A tryptophan, set among leucines and other nonpolar side chains, is the most distinctive residue of this helical site on the excreted virulence factor EspC (type VII ESX diderm) from Actinoplanes. The binder is an 81-residue minibinder. All structures and changes in binding described here are computed by a model, with nothing measured at the bench.

Target sequence, possibly one domain of the protein: MPDRGAELGVDLYWLSTVANDDLPSVANVFTDASTNLSSAGASVDALMRRPSAFGGGTSPIFEGWHGLHATTLRFLNDTVDSLEDTSRALNLAIDHYTDTDTEAKRAFDEKTAQLGAATPAPVK

Starting binder: MSSSSSPEEDEALRRLVLEFAARLFERFPAFQEEFERKVDEILAGPGSLEEKIEAISRELGKALRSAAAEELEKVLRRPRR

Folding the sequences together gives this model.
Amino acid sequence: MPDRGAELGVDLYWLSTVANDDLPSVANVFTDASTNLSSAGASVDALMRRPSAFGGGTSPIFEGWHGLHATTLRFLNDTVDSLEDTSRALNLAIDHYTDTDTEAKRAFDEKTAQLGAATPAPVK
Amino acid sequence: MSSSSSPEEDEALRRLVLEFAARLFERFPAFQEEFERKVDEILAGPGSLEEKIEAISRELGKALRSAAAEELEKVLRRPRR
Repeated sequence: MPDRGAELGVDLYWLSTVANDDLPSVANVFTDASTNLSSAGASVDALMRRPSAFGGGTSPIFEGWHGLHATTLRFLNDTVDSLEDTSRALNLAIDHYTDTDTEAKRAFDEKTAQLGAATPAPVK
Repeated sequence: MSSSSSPEEDEALRRLVLEFAARLFERFPAFQEEFERKVDEILAGPGSLEEKIEAISRELGKALRSAAAEELEKVLRRPRR
């Protein structure tokens, strides 16, 4: 008969790598994009806001770009926040199950010792 | 006021959007290519400048959500044994 506690512990270990390595890695990609976009937006915004560059009037292209820029920054930042919230929620769930299931805790700790301490040797 | 955008307006918008996409999709070149293809489709079609900007914004949102979903899917499909 399968050991449900041990299977849970192994699953929790892999969830912990999602929560602490993979989700932060994806969040970093979106944070980098947000930073790149903020820097570019400031420079282009300054150039596009100058009246002499556009004959002194309001430009629909400038207004449209501002809207696109602001909306995209909001999406990127909201995505990062959601990934961080998910990571936090997963860690809380992992703590809960490992606190309440002794066999799951044992299997989780065994996997952590086995895989968390190992660094793959270079293959070349 | 609500007339179709001019070729000059279309080209200016295209240049800004492509520079924007290059920075945004730096780590997602396949999504950048597809998004830029859709931008060209929108600009070649009918509509005011405002309508085209709104359509481009919608396609950008789809591309970003797809890129996020793909990254998460790759992570969740990693071997666990």

Substitutions are always in the binder, and each candidate is made from the best design so far and compared with it.

Applied to the starting design, E50K/L64Y/R78S is predicted to disfavor binding. Originally, binder E50 grazes target P60, L64 rests on target F75, and R78 forms a salt bridge with target D22. The variant has no reliable pose, but serine cannot keep that charge pair, and tyrosine brings a hydroxyl to a nonpolar contact.

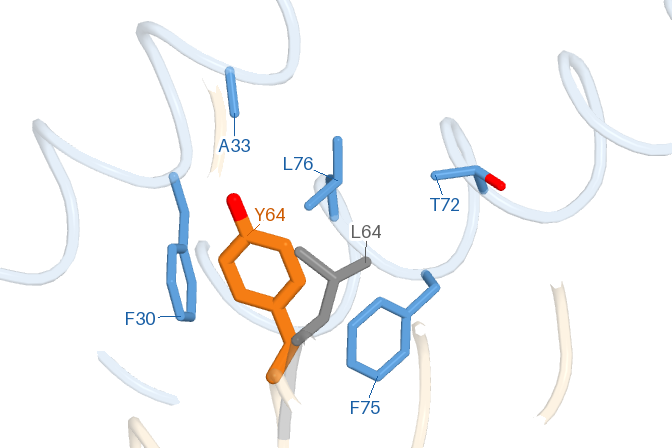
L64Y near target F30, F75 and L76, with the old side chain in gray, the new one in orange and target residues in blue. The close-ups each come from a single predicted structure, whose polar contacts are dashed; the description keeps to bonds found in a majority of the models.

Predicted binding by the R23D/E71S variant trails that of the best design so far. Binder R23 and E71 lie against target A40 and V26, respectively. Shorter side chains may fail to reach these nonpolar partners, though the new arrangement is uncertain.

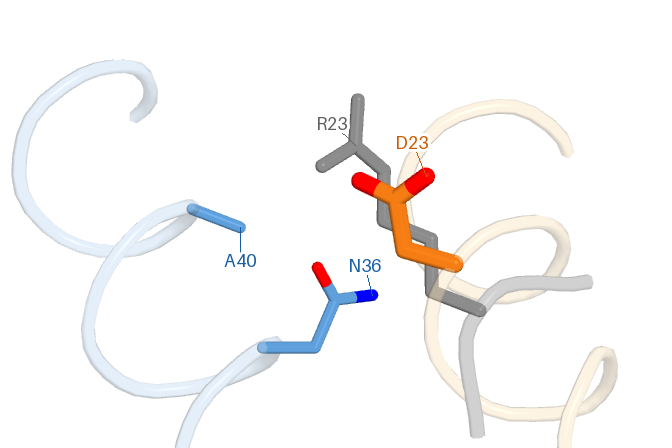
R23D with target N36 and A40.

Given L16K, the model expects diminished binding. Binder L16, in helix 1, nestles against target M48 and W65. The lysine variant cannot be placed with confidence, and the likely cost is a charge in a hydrophobic patch.

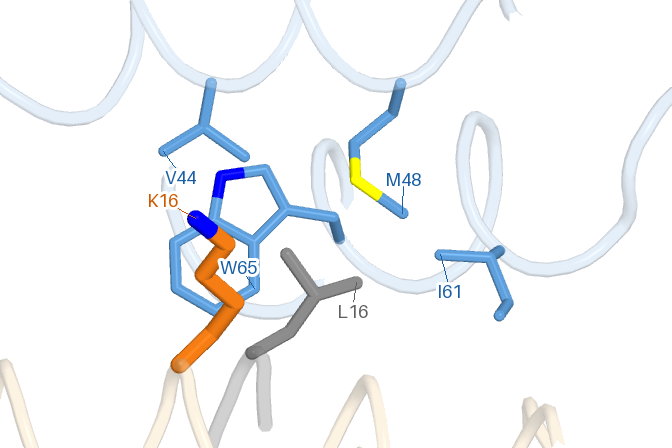
L16K with target V44, M48, I61 and W65.

Applied to the best design so far, A12E is predicted to be binding-neutral. Binder A12 only brushes target I61, so there may be little to lose. The glutamate's position is uncertain, and the substitution is not kept.

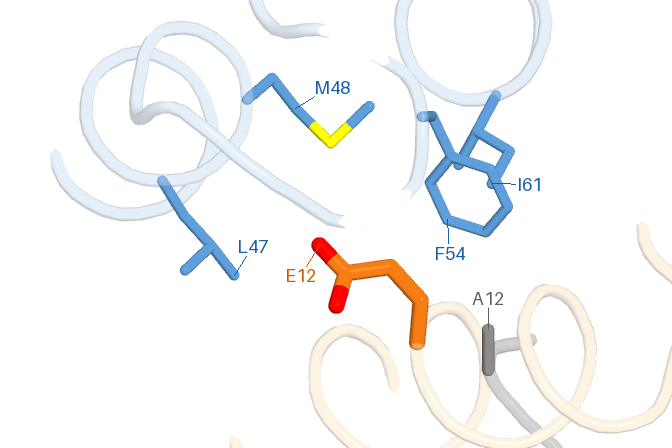
A12E with target L47, M48, F54 and I61.

Computed binding by the R27V/E71M/R80M variant falls short of the best design so far. Binder R27, E71 and R80 originally meet target V29, V26 and W14, in that order. Nonpolar replacements might seem suited to such partners, and with no dependable pose the contacts do not explain the loss.

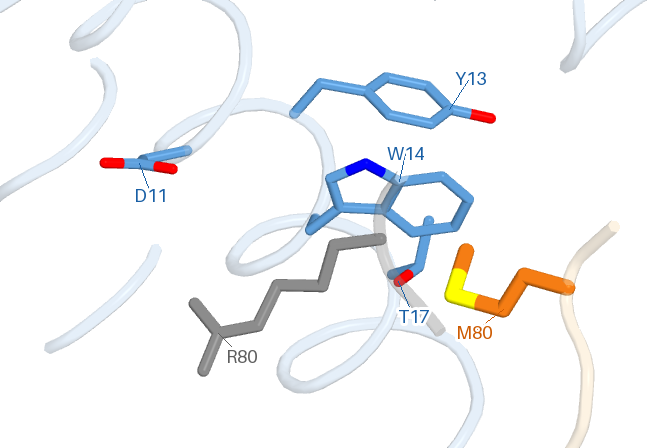
R80M, laid onto the earlier design's pose, with target D11, Y13, W14 and T17.

Given E26A/V75F/L76Q, binding is expected to weaken. Alanine cannot make binder E26's hydrogen bond to target N36. Phenylalanine adds bulk where V75 meets target D22, and glutamine puts a polar group where binder L76 covers target V18. Any of these could matter, and the variant's pose is unresolved.

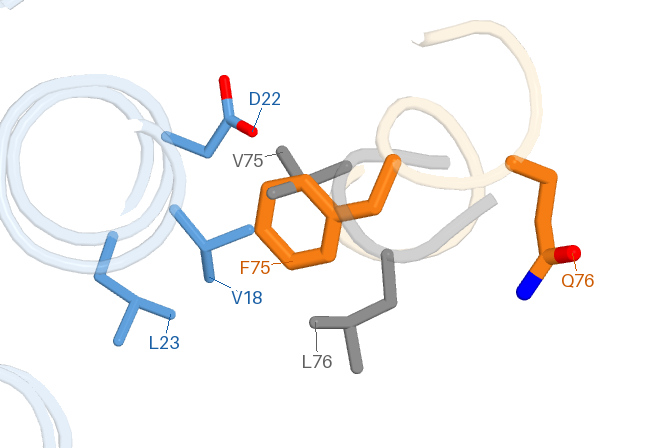
V75F and L76Q with target V18, D22 and L23.

Applied to the best design so far, F20H/F28E/E71A disfavors binding in the model. Binder F20 sits among target L37, L68, H69 and T72, F28 leans on target V29, and E71 on target V26. No firm pose emerges, but trading phenylalanines for polar groups plausibly weakens hydrophobic packing.

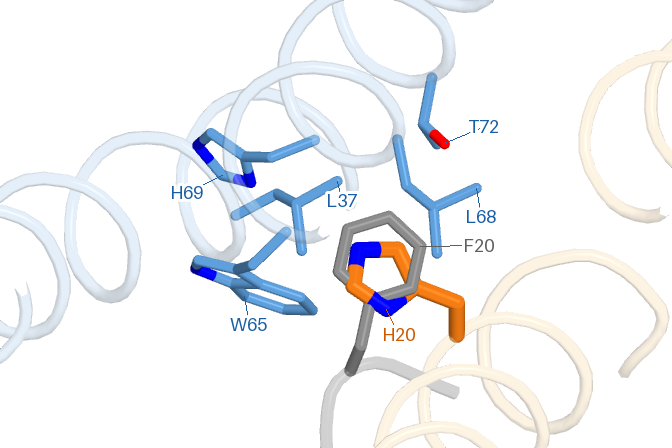
F20H with target L37, W65, L68, H69 and T72.

Predicted binding by the E9R/L16S/R65K variant lags behind the best design so far. Binder E9 and R65 originally touch target I61 and F75, respectively, and the new contacts are uncertain. Serine, like lysine before it, removes the leucine from target M48 and W65, which could be enough to explain the result.

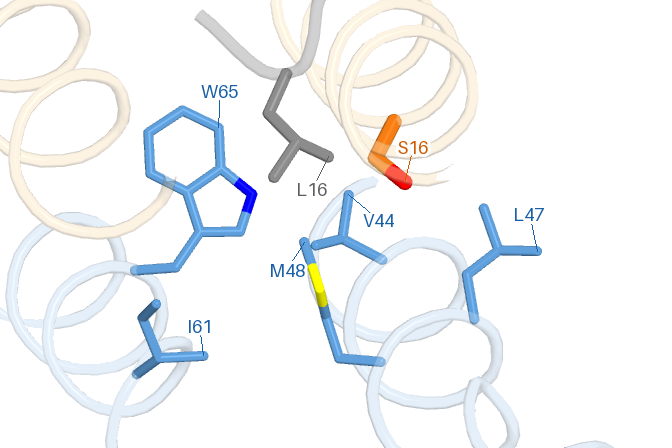
L16S with target V44, L47, M48, I61 and W65.

Given F28Y/L49S/E50G, the model expects poorer binding and finds no convincing pose. Binder L49 covers target P60 and I61, which serine would do poorly, and glycine at neighboring position 50 may loosen helix 3. The effect of a hydroxyl near target V29, from F28Y, cannot be separated out.

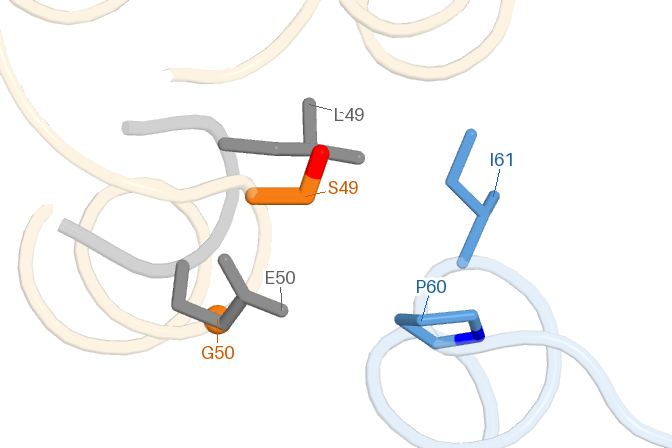
L49S and E50G with target P60 and I61.

Applied to the best design so far, A12R/L64F is predicted to work against binding. Arginine replaces the small binder residue beside target I61, and phenylalanine the leucine on target F75. Both aromatics tried at position 64 accompany losses, hinting at limited room, but neither is tested alone or gives a trustworthy pose.

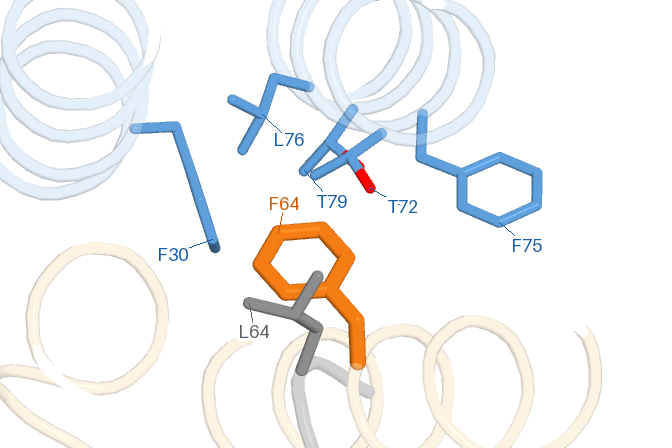
L64F with target F30, T72, F75, L76 and T79.

Modelled binding by the F20K/V75I variant is weaker than that of the best design so far. V75I is a modest enlargement beside target D22, whereas F20K brings a charge to the patch around target L37 and L68. The lysine is the likelier cause, although the variant cannot be placed reliably.

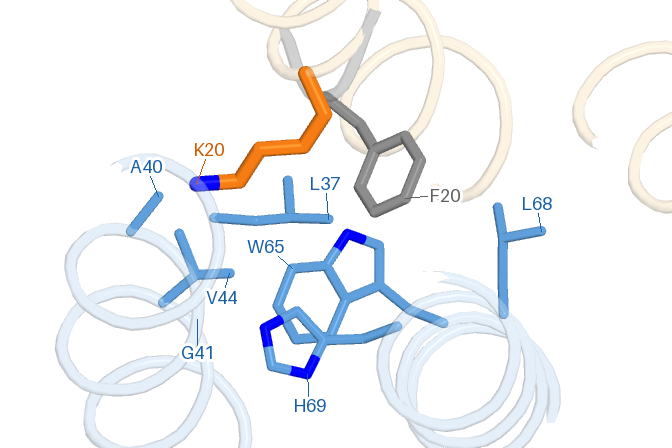
F20K, laid onto the earlier design's pose, with target L37, V44, W65, L68 and H69.

Given F20Q/L49F/E71V, predicted binding is diminished. Binder position 20 again turns polar, while the side chains facing target P60, I61 and V26 change shape. The pose is uncertain, but the result fits a preference for a nonpolar residue at 20.

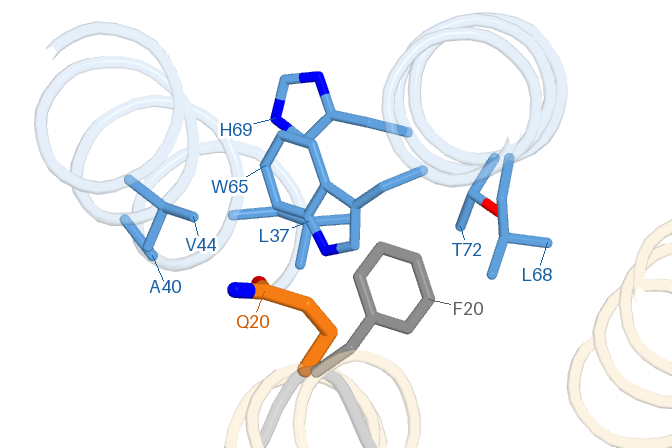
F20Q, laid onto the earlier design's pose, with target L37, W65, L68, H69 and T72.

Applied to the best design so far, R65Q leaves predicted binding about the same. Binder R65 lies on target F75, and its charge seems dispensable, though glutamine's contacts remain unresolved. The starting design stays in place.

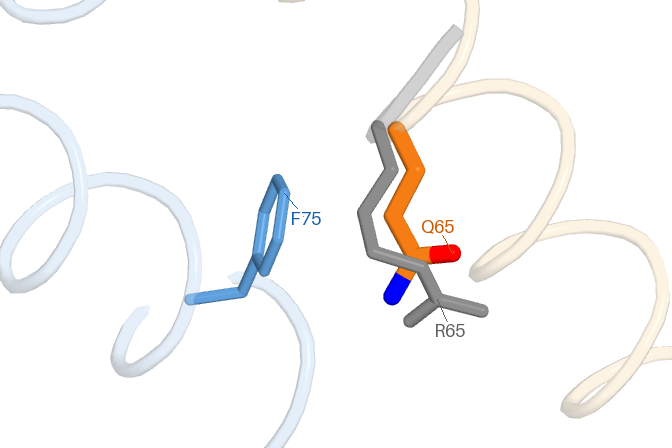
R65Q with target F75.

Predicted binding by the G61K/A68L variant far surpasses that of the best design so far. Binder A68 reaches only target F30, whereas leucine extends to target T79 and L83 too, probably filling spare nonpolar space. Lysine grazes target T71 where glycine had no steady contact, and may also steady helix 3. Elsewhere, binder V75 gains contact with target V26, and R80 a salt bridge to target D22. Both substitutions are carried forward, with the credit undivided.

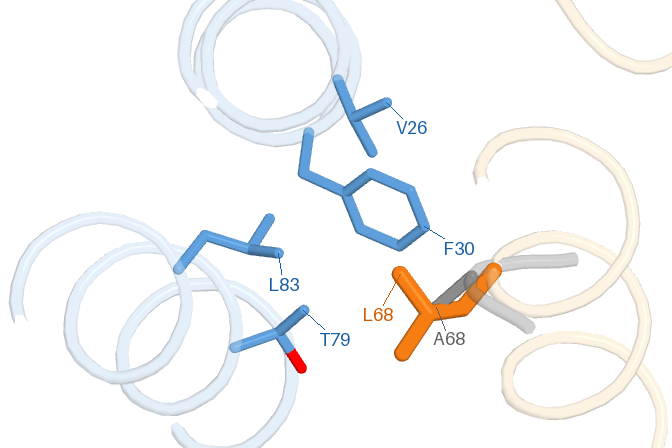
A68L with target V26, F30, T79 and L83.

Given F20M/R27Q/I53L, the model expects greatly improved binding. Binder M20 keeps phenylalanine's contacts with target L37, W65, L68 and H69 but lets go of T72. Unlike histidine, lysine and glutamine, methionine is nonpolar, and it may fit more flexibly than the ring. Q27 gives up arginine's salt bridge to target D32 and only skims D32 and V29, while L53 meets target G64 as isoleucine did. These contacts do not explain so large a gain, and all three substitutions are kept together.

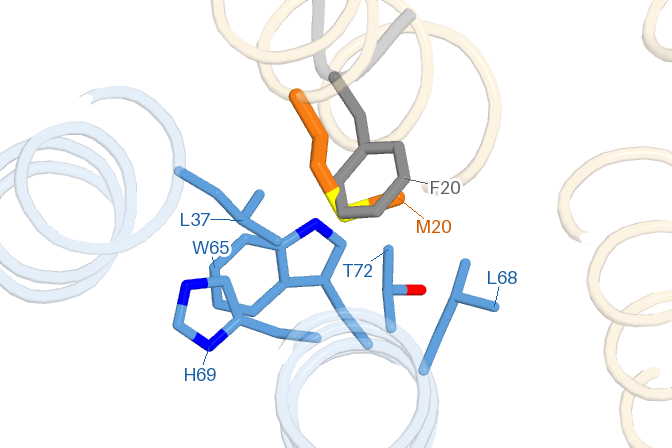
F20M with target L37, W65, L68, H69 and T72.

Applied to the best design so far, S57D is predicted to favor binding. Binder S57 makes only glancing contact with target L68 and T71, whereas aspartate settles against L68 and hydrogen-bonds to T71. One helical turn away, binder K61 gains hydrogen bonds to target T71 and T72 and lies against T72. The carboxylate may both engage the threonine and hold the lysine in position. S57D is carried forward.

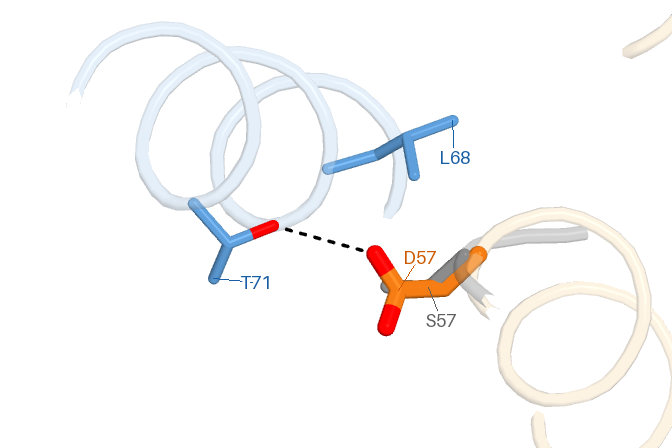
S57D with target L68 and T71.

Computed binding by the R81W variant resembles that of the best design so far. The binder's terminal arginine brushes target W14 and L115, and tryptophan brushes only W14, perhaps because the chain end is too mobile to seat a ring. Binder L16 picks up target M48 and R80 pairs with target D22, without evident benefit. R81W is not kept.

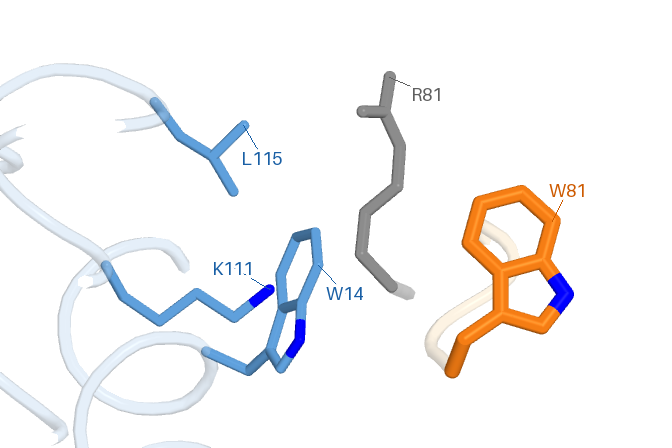
R81W with target W14, K111 and L115.

Given E19N/R23Y/K62R, expected binding is essentially unaltered. Binder Y23 keeps arginine's contacts with target N36 and A40 and adds S39 and S43. N19 comes lightly against target A40, S43 and V44, where glutamate had no steady partner, and position 62 stays clear of the target. Binder K61 stops packing against target T72, which may offset the additions. None of these substitutions is kept.

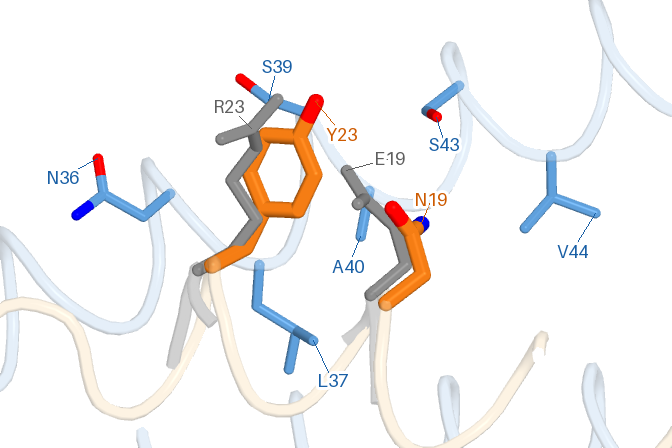
R23Y and E19N with target N36, L37, S39, A40, S43 and V44.

Applied to the best design so far, E11R/K62R is binding-neutral in the model. Neither binder position has a steady target contact before or after, which probably explains why even a charge reversal matters little. The pair is set aside.

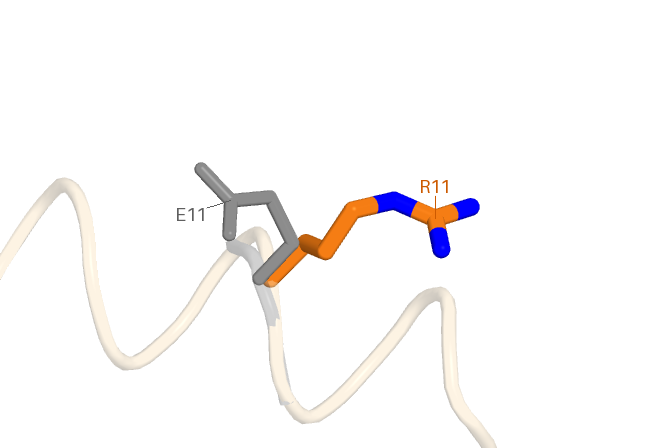
E11R, with no target residue close enough to be drawn.

The best design overall carries F20M/R27Q/I53L/S57D/G61K/A68L. It is predicted to bind far better than the start, and its interface is modelled with confidence.

Final binder: MSSSSSPEEDEALRRLVLEMAARLFEQFPAFQEEFERKVDEILAGPGSLEEKLEAIDRELKKALRSALAEELEKVLRRPRR

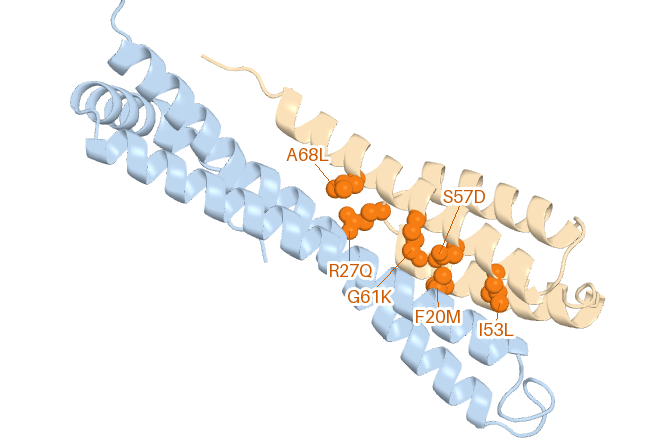
The final complex, with the target in pale blue, the binder in pale orange and side chains that differ from the start as orange spheres.

The predictions favor a binder that lays nonpolar side chains along the target's helices. From helix 1, leucine at 16 and methionine at 20 cover target W65 and its surroundings. From helix 3, leucine at 64 meets target F75 and L76, and leucine at 68 meets F30 and T79, with binder L49 and L76 covering target I61 and V18 toward either end. Target T71 and T72 suit hydrogen-bonding partners, here aspartate at 57 and lysine at 61. The modelled interface also retains binder E26 on target N36 and R78 on target D22.

The predictions argue against polar or charged residues at binder position 16 and, less directly, at 20. Aromatics at 64 and replacements of E71 also warrant caution, though they appear only alongside other substitutions. The changes tried at 11, 62 and 81, away from the interface or at its fringe, bring no predicted gain.